# A nanobody against a Rho RNA-binding domain protein

The target was a Rho RNA-BD domain-containing protein from Alphaproteobacteria.

Target sequence: MNLQELKQKSPSELISQAEKLGIKNPSTLRKQEILFSILKKLADKNEQITGGGVLEVLQDGFGFLRAIESNYLPGPDDIYVSPSQIRKFGLRTGDSVEGEIRAPKDAERYFALLKVSQINFETPEKARNLKKHLII

Starting nanobody, numbered sequentially along the chain: QVQLQESGGGLVQSGGSLRLSCAASRNISLFLSMGWYRQAPGNQRELVASITIRGRTYYVDSVKGRFTISRDIAENTVYLQMNSLNPEDTAVYYCKGFQFDDDEDYDYWGKGTQVTVSS

Co-folded model of the target and the binder:
């Protein structure tokens, strides 16, 4: 299940999908609450969750994948990217990143990037090689 | 290894206030989030309040408007201001730090501090 594809659905489509998953009274929930409930149900069934966005690297060295539908502004479905991941893949602000994500836990309040599938629409291996050739 | 140490617990009368502190042995900017949990006798440990690396806060319904979580990055400390306490708030309160690094989650817990609210 891709987070961005799910976010593009209408409220009525999200309510219908939530009902099929056994989520109670989804019509009383805000869109974001319906989205999180659906993703939590899918994660409980061990279904892979994917997502992405455009990376903003912050002053402390971590980052967030920002969604285009939020005009790349901070939002509740931003995906946390650790400093180790940024260093490992040579990521920079403005990079488009896609991959496996983990739904937020109780205290975290953010999705987290588990595995990188694409960087600027290339595999991580190819993207790393392109950046290596640009460093002179 | 990160160590978390709570302080500020104690005995207080109903309607009173306490401020809990959680001092970290390393820079708290390592944590994606930090939070306060509590456990009353015979119950499971439950989340009370959390604050994320960007300063966003969350509270369970039973403490909204009464409790405030905050942090001081320079002091490596997270606080829980508890106002309008009632006996149902009696519990051991634990500080938790959550770090996500690469693809792994790391949980760090304090030893807890007792809060007892008398009627």
């Amino acid at each position: 299940m891709n987070l961005q594809e799910l976010k593009q659905k209408s409220p009525s489509e999200l309510i219908s999908q939530a009902e099929k998953l056994g989520i109670k009274n989804p019509s009383t929930l805000r869109k974001q609450e319906i989205l999180f409930s659906i993703l939590k149900k899918l994660a409980d069934k061990n279904e892979q969750i994917t997502g992405g966005g455009v990376l903003e690297v912050l002053q402390d060295g971590f980052g967030f994948l920002r969604a285009i539908e939020s005009n790349y502004l901070p939002g509740p479905d931003d995906i946390y990217v650790s400093p180790s991941q940024i260093r490992k893949f040579g990521l920079r602000t403005g990079d488009s990143v896609e991959g496996e994500i983990r739904a937020p836990k109780d205290a975290e309040r953010y999705f987290a990037l588990l595995k990188v599938s694409q960087i600027n629409f290339e595999t991580p291996e190819k993207a790393r090689n392109l950046k290596k050739h640009l460093i002179i | 290894q990160v160590q978390l140490q709570e302080s500020g617990g104690g005995l207080v009368q109903s309607g009173g206030s306490l401020r809990l502190s959680c001092a970290a042995s390393r820079n708290i900017s390592l944590f994606l989030s930090m939070g306060w949990y509590r456990q009353a006798p015979g119950n499971q440990r439950e989340l009370v309040a959390s604050i994320t690396i960007r300063g966003r806060t969350y509270y369970v319904d039973s403490v909204k408007g009464r409790f405030t979580i905050s942090r001081d990055i320079a002091e490596n400390t997270v606080y829980l201001q508890m106002n309008s306490l009632n006996p149902e708030d009696t519990a051991v309160y634990y500080c938790k730090g959550f770090q996500f690094d690469d693809d792994e989650d790391y949980d760090y817990w304090g030893k807890g501090t007792q809060v007892t609210v008398s009627s």

All structures and outcomes here came from computational prediction, not measurement, and real binding may differ.

## CDR2 and the neighbouring loops

The first variant carried I53T, in CDR2, where the binder's Ile53 had rested against the target's Phe62. Of the two, the starting design was predicted to be the better binder. The variant could not be placed reliably on the target. Threonine is smaller and more polar than isoleucine, so it probably made a poorer partner for the aromatic ring.

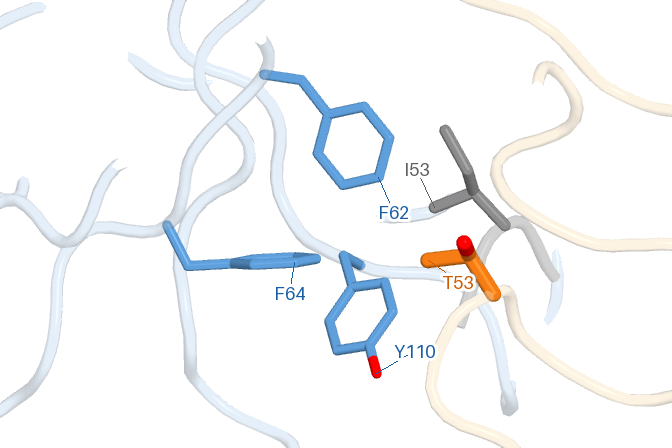
I53T beside the target's Phe62, Phe64 and Tyr110, with the old side chain gray, the new one orange and target residues blue, as in all close-ups. Throughout, dashed lines are the polar contacts of just the one model drawn; some don't hold up in repeat predictions, and the text doesn't count them.

E104K reversed a charge in CDR3, at a glutamate with no lasting contact to the target. Introducing it increased the predicted affinity, and the variant became the running best. The lysine stayed clear of the target too, although the binder's Leu30 now met the target's Asp60. The contacts offered no clear explanation for the gain.

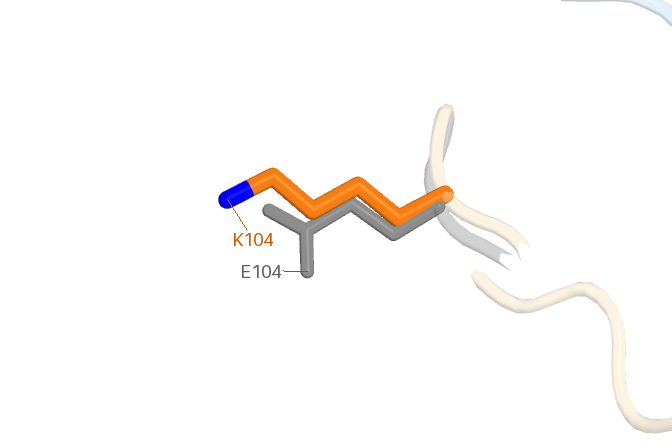
E104K, with no target residue near enough to be drawn.

The next variant combined L32V and S33F in CDR1 with R54E in CDR2. Leu32 had touched the target's Tyr80, Glu108 and Tyr110, and Ser33 its Glu108. Arg54 had lain against the target's Phe64 and Tyr110, near the positive charge of its Arg66. With these mutations, predicted binding improved, and all three were carried forward.

Val32 kept the tyrosine contacts, and Phe33 covered the target's Ala107 and Glu108. Glu54 retained the aromatic packing, hydrogen-bonded to the target's Tyr110 and formed a salt bridge with its Arg66, though it also approached its negative Asp78. Turning repulsion into attraction plausibly helped, but no mutation could be credited separately.

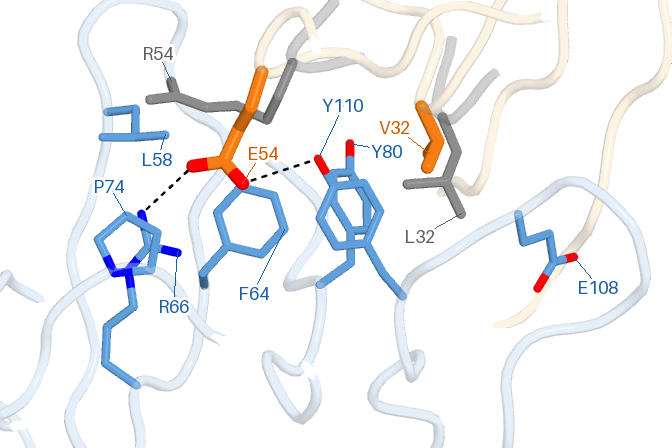
R54E and L32V with the target's Leu58, Phe64, Arg66, Pro74, Tyr80, Glu108 and Tyr110.

## The target's Ser82–Lys88 stretch and Arg109

D102G removed a CDR3 side chain. The binder's Asp102 had formed a salt bridge with the target's Lys88, while its backbone hydrogen-bonded to the target's Ser82 and Gln85. According to the model, the mutation decreased binding. Glycine only grazed this region, and the binder's Asp101 now made backbone hydrogen bonds to the target's Ser82 and Ser84. These apparently could not replace the charged anchor.

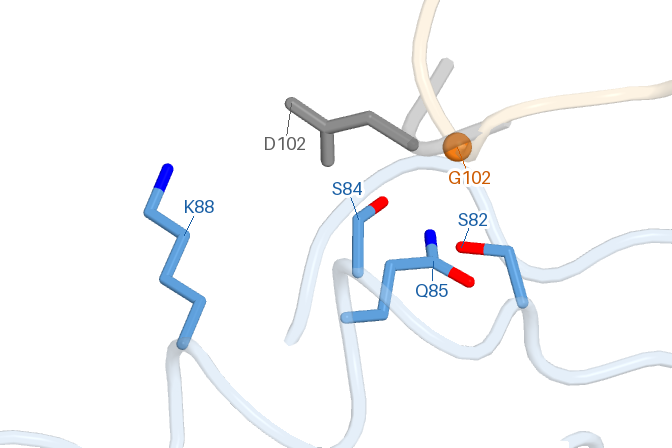
D102G with the target's Ser82, Ser84, Gln85 and Lys88.

S29Y, Y58H and D101E came together, one in each CDR. Ser29 had hydrogen-bonded to the target's Asp60, Tyr58 had leaned on its Arg109, and Asp101 had hydrogen-bonded to its Ser84. The running best was predicted to be the better binder by far.

Tyr29 touched Asp60 without the hydrogen bond, His58 gained one to Arg109, and Glu101 bonded to the target's Ser82 and Ser84. Meanwhile, the binder's Asp102 lost its backbone bonds and its salt bridge. The longer glutamate may have dislodged its neighbour, although the other mutations could have contributed.

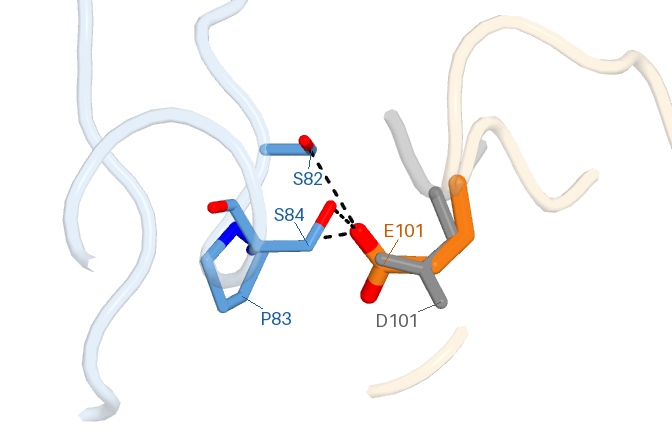
D101E with the target's Ser82, Pro83 and Ser84.

D102T put a neutral, branched residue in place of the aspartate that paired with the target's Lys88. Introducing it sharply decreased the predicted affinity. Threonine made neither the salt bridge nor the backbone bonds, and the binder's Ile53 and Phe100 lost contact with the target's Tyr110 and Leu113, respectively. As with glycine, losing the charge seemed to loosen the loop's hold.

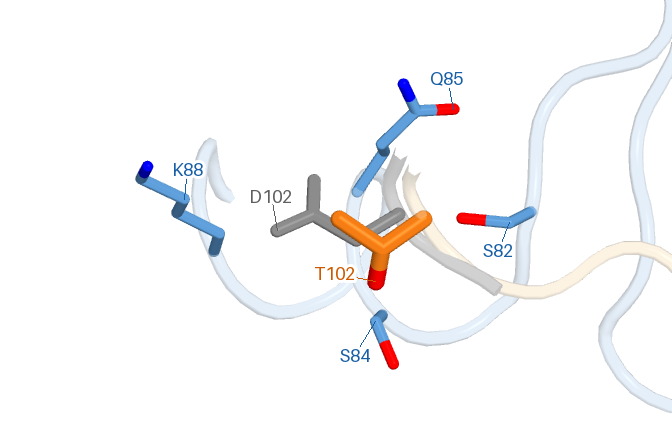
D102T with the target's Ser82, Ser84, Gln85 and Lys88.

Y58D replaced the CDR2 tyrosine lying against the target's Arg109. With this mutation, modelled binding weakened. Asp58 kept that contact and added a salt bridge, but the binder's Phe33 came away from the target's Glu108. An exposed ion pair competes with water, and it may have been worth less than a broad ring against the arginine.

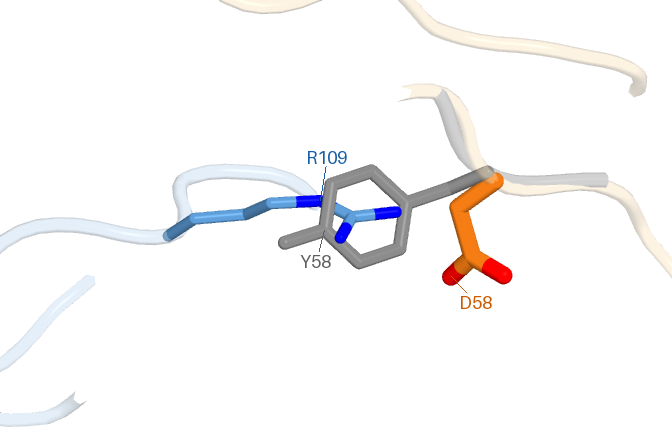
Y58D with the target's Arg109.

## CDR3 near the target's Tyr80 and Glu108

F100H changed a CDR3 ring that had packed against the target's Tyr80, Arg102, Ala112, Leu113 and Leu114. According to the model, it increased binding, and the variant became the running best.

His100 stayed against Tyr80 and Ala112 and hydrogen-bonded to the backbone of Leu113. Elsewhere, the binder's Val32 reached the target's Glu108, while its Phe33 and framework Tyr37 engaged the target's Asp106. Histidine probably suited the site because it kept a flat ring while offering a partner to a polar backbone group.

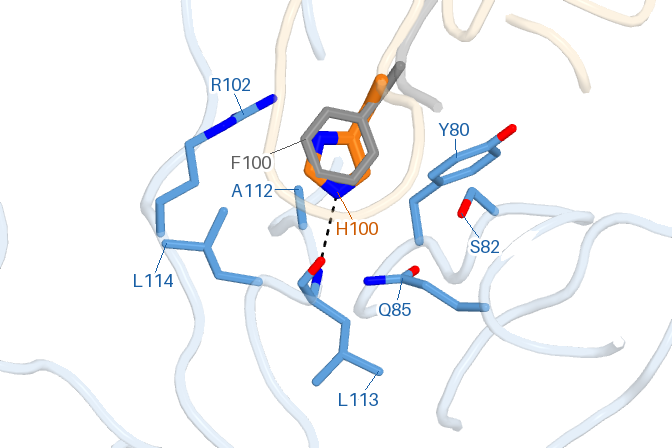
F100H with the target's Tyr80, Ser82, Gln85, Arg102, Ala112, Leu113 and Leu114.

F33Y, Y58F and F98S altered three of the binder's aromatic residues. Phe33 had covered the target's Asp106, Ala107 and Glu108, Tyr58 its Arg109, and Phe98, in CDR3, its Lys105 and Glu108. The predictions strongly favored the running best over this variant. No dependable binding arrangement emerged. Removing the ring at 98 was the most drastic chemical change, but its share of the loss was unknown.

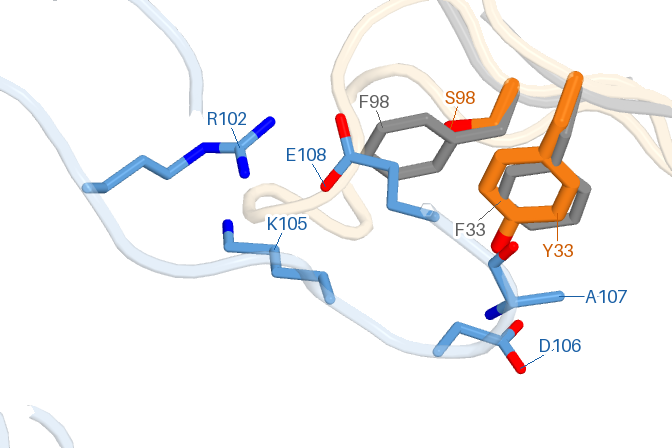
F33Y and F98S, overlaid on the earlier design's pose, with the target's Arg102, Lys105, Asp106, Ala107 and Glu108.

F98Y added just a hydroxyl to the ring resting on the target's Lys105 and Glu108. Introducing it greatly decreased the predicted affinity. Tyr98 hydrogen-bonded to the target's Arg102 but gave up the original packing. The binder's Val32 also lost the target's Glu108, and its Phe33 and Lys96 lost their contacts with the target's Asp106. Accommodating the hydroxyl may have disturbed the fit along this whole target loop.

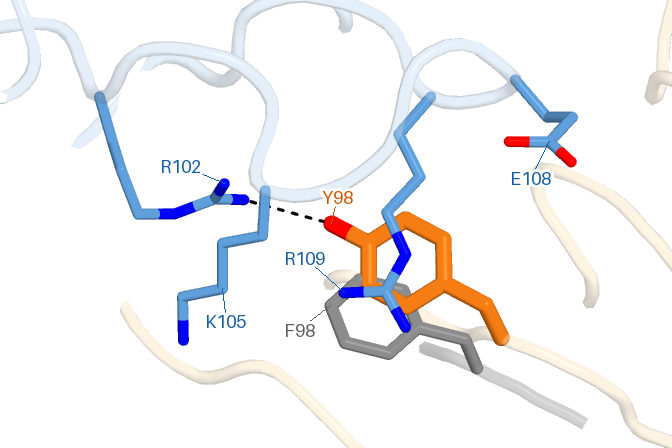
F98Y with the target's Arg102, Lys105, Glu108 and Arg109.

F98Y was then combined with V32L and H100F, which restored two starting residues. Val32 had touched the target's Tyr80, Glu108 and Tyr110, Phe98 its Lys105 and Glu108, and His100 its Tyr80, Ala112 and Leu113 backbone. With these mutations, computed binding weakened greatly.

Leu32 lost Glu108, Tyr98 hydrogen-bonded to the target's Arg102 and Glu108, and Phe100 regained its wider packing without the backbone bond. The binder's Phe33 and Tyr37 both left the target's Asp106. The result agreed with the single mutations at 98 and 100, leaving the effect of Leu32 unresolved.

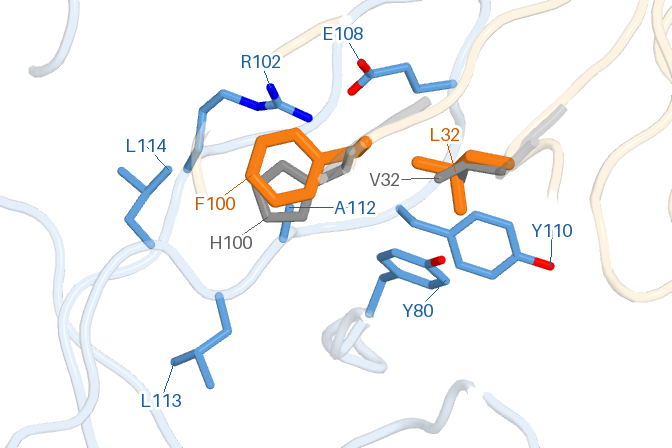
H100F and V32L with the target's Tyr80, Arg102, Glu108, Tyr110, Ala112, Leu113 and Leu114.

Another variant joined S29R, Y58E and F98V. Ser29 had hydrogen-bonded to the target's Asp60, Tyr58 had packed against its Arg109, and Phe98 against its Lys105 and Glu108. According to the model, the combination decreased binding substantially.

Arg29 and Glu58 formed salt bridges with Asp60 and Arg109, respectively, but Val98 only brushed Glu108. The binder's Phe33 and Tyr37 lost the target's Asp106, and its framework Leu47 lost the target's Ala107. The new charge pairs apparently did not make up for the poorer fit.

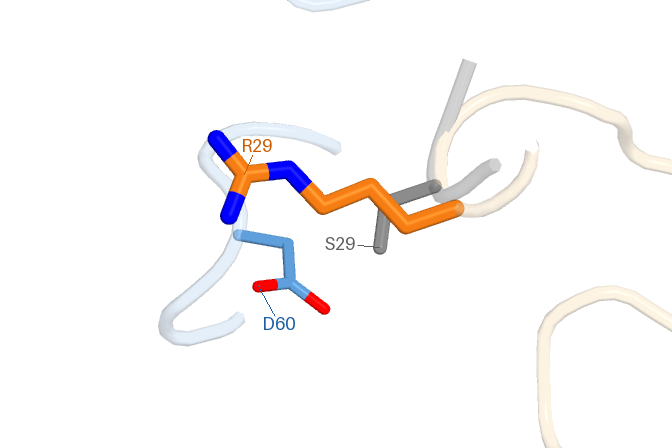
S29R with the target's Asp60.

## The target's aromatic surface and its borders

I53S, E54L and H100I were tried together. Ile53 had by now settled against the target's Phe62, Phe64 and Tyr110. Glu54 had paired with the target's Arg66, and His100 had bonded to its Leu113 backbone. Of the two, the running best was expected to bind far better. The variant had no reliable position on the target. Serine offered little hydrophobic surface, and the other new side chains could form neither polar link, so any of the three might have mattered.

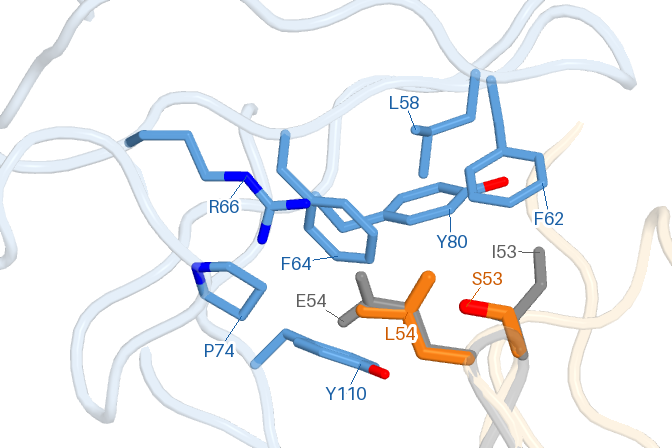
E54L and I53S, overlaid on the earlier design's pose, with the target's Leu58, Phe62, Phe64, Arg66, Pro74, Tyr80 and Tyr110.

L30M, I53F and D102L changed each CDR. Leu30 had skimmed the target's Tyr80, and Ile53 had sat on its Phe62, Phe64 and Tyr110. Asp102 had bonded to the target's Ser82, Ser84 and Gln85 and paired with its Lys88. Introducing the three greatly lowered the predicted affinity.

Met30 remained peripheral, and Phe53 exchanged Tyr110 for the target's Leu58. Leu102 kept backbone bonds to Ser82 and Gln85 but could not form the salt bridge. That loss echoed the other replacements at 102, though it was not isolated here.

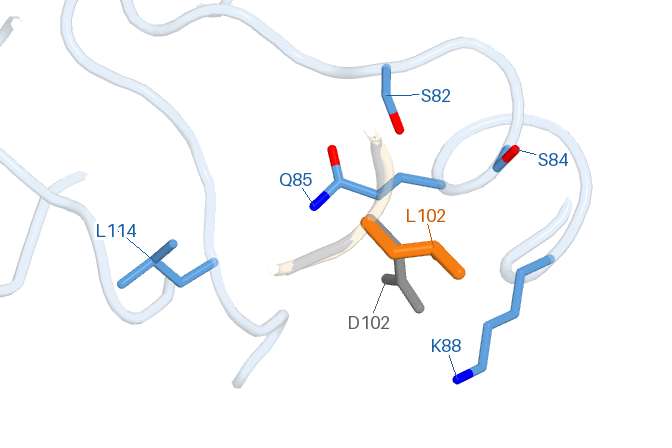
D102L with the target's Ser82, Ser84, Gln85, Lys88 and Leu114.

F98L exchanged the ring against the target's Lys105 and Glu108 for a smaller, aliphatic side chain. With it, predicted binding weakened. Leu98 held Glu108 but not Lys105, and the binder's Ser29 lost its packing against the target's Asp60. Phenylalanine seemed able to span the two long target side chains in a way that no replacement did.

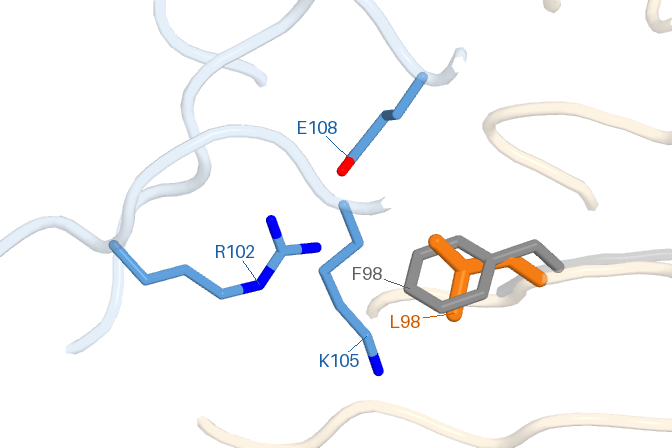
F98L with the target's Arg102, Lys105 and Glu108.

I53F was next tested alone, enlarging the residue that met the target's Phe62, Phe64 and Tyr110. According to the model, it decreased binding sharply. Phe53 kept both phenylalanine contacts and reached the target's Leu58 and Tyr80, but left Tyr110. Taken with the threonine result, this suggested that the site needed isoleucine's shape as well as its hydrophobicity.

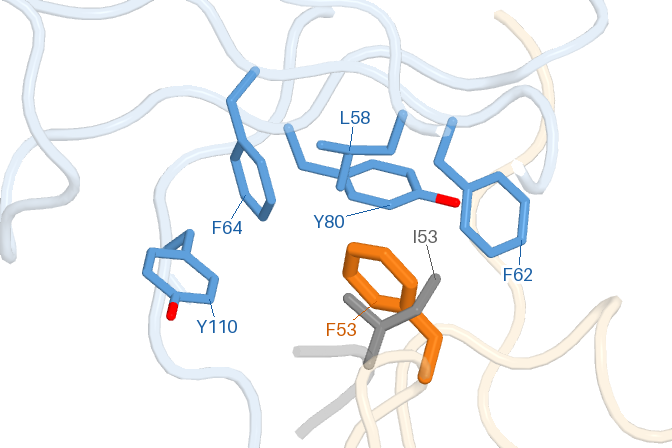
I53F with the target's Leu58, Phe62, Phe64, Tyr80 and Tyr110.

V32H placed a polar ring in CDR1, where valine had fitted among the target's Tyr80, Glu108 and Tyr110. The running best was predicted to be the better binder of the two. His32 kept those partners and added a hydrogen bond to Glu108, but the binder's Ile53 shifted from Tyr110 toward Tyr80. The bulkier ring may have upset the neighbouring packing.

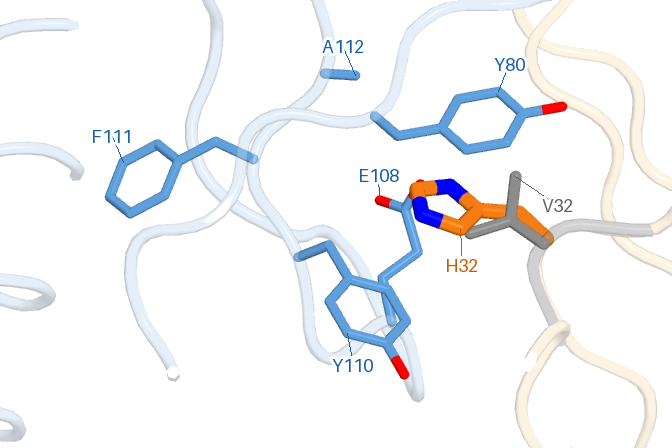
V32H with the target's Tyr80, Glu108, Tyr110, Phe111 and Ala112.

H100L replaced the histidine that lay against the target's Tyr80 and Ala112 and bonded to its Leu113 backbone. Introducing it greatly decreased the predicted affinity. Leu100 retained the packing and made a backbone hydrogen bond to Tyr80, but the Leu113 bond disappeared. The binder's Val32 and Phe33 left the target's Glu108, and Phe33 moved from the target's Asp106 to its Arg109. As with phenylalanine, a purely hydrophobic side chain seemed to seat the binder less well.

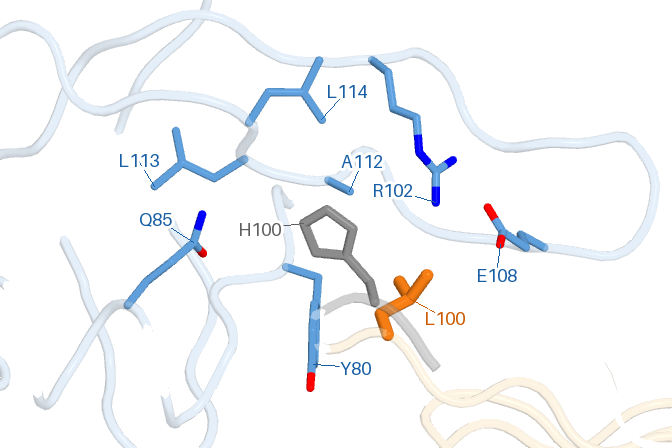
H100L with the target's Tyr80, Gln85, Arg102, Glu108, Ala112, Leu113 and Leu114.

## The whole interface

The best design overall carried L32V, S33F, R54E, F100H and E104K. It was predicted to bind far better than the starting nanobody, and its interface was modelled with confidence.

Final sequence: QVQLQESGGGLVQSGGSLRLSCAASRNISLFVFMGWYRQAPGNQRELVASITIEGRTYYVDSVKGRFTISRDIAENTVYLQMNSLNPEDTAVYYCKGFQHDDDKDYDYWGKGTQVTVSS

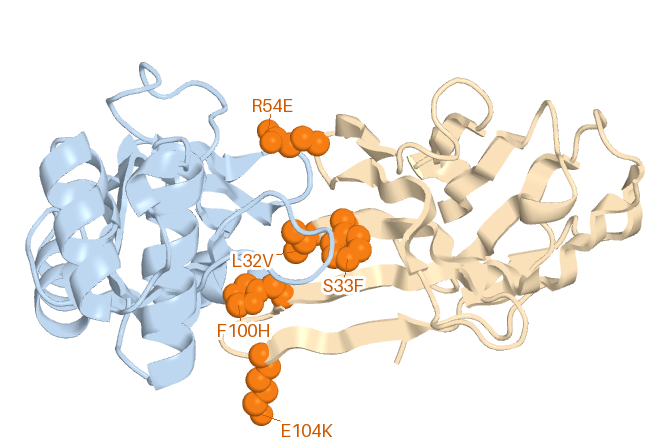
The final complex, with the target pale blue, the binder pale orange and the side chains that differ from the start as orange spheres.

Against the target's aromatic surface of Phe62, Phe64, Tyr80 and Tyr110, the predictions favored compact, branched hydrophobic residues: isoleucine at binder position 53 and valine at 32. Along the target's Lys105–Arg109 loop, they favored rings, with phenylalanine at 98 and tyrosine at 58. Binder position 100 did best with histidine, a ring able to hydrogen-bond to the target's Leu113 backbone.

The favored charges were aspartate at binder position 102, facing the target's Lys88, and glutamate at 54, facing its Arg66. Glu54, Phe33 and Val32 were adopted as a set, so their separate benefits remained uncertain, and Lys104 was preferred without any steady target contact.

The predictions argued against polar or bulky replacements at 53, a hydroxyl or a smaller side chain at 98, a purely hydrophobic residue at 100 and a neutral one at 102. They also disfavored adding a hydrogen bond or salt bridge at the expense of packing that already fitted.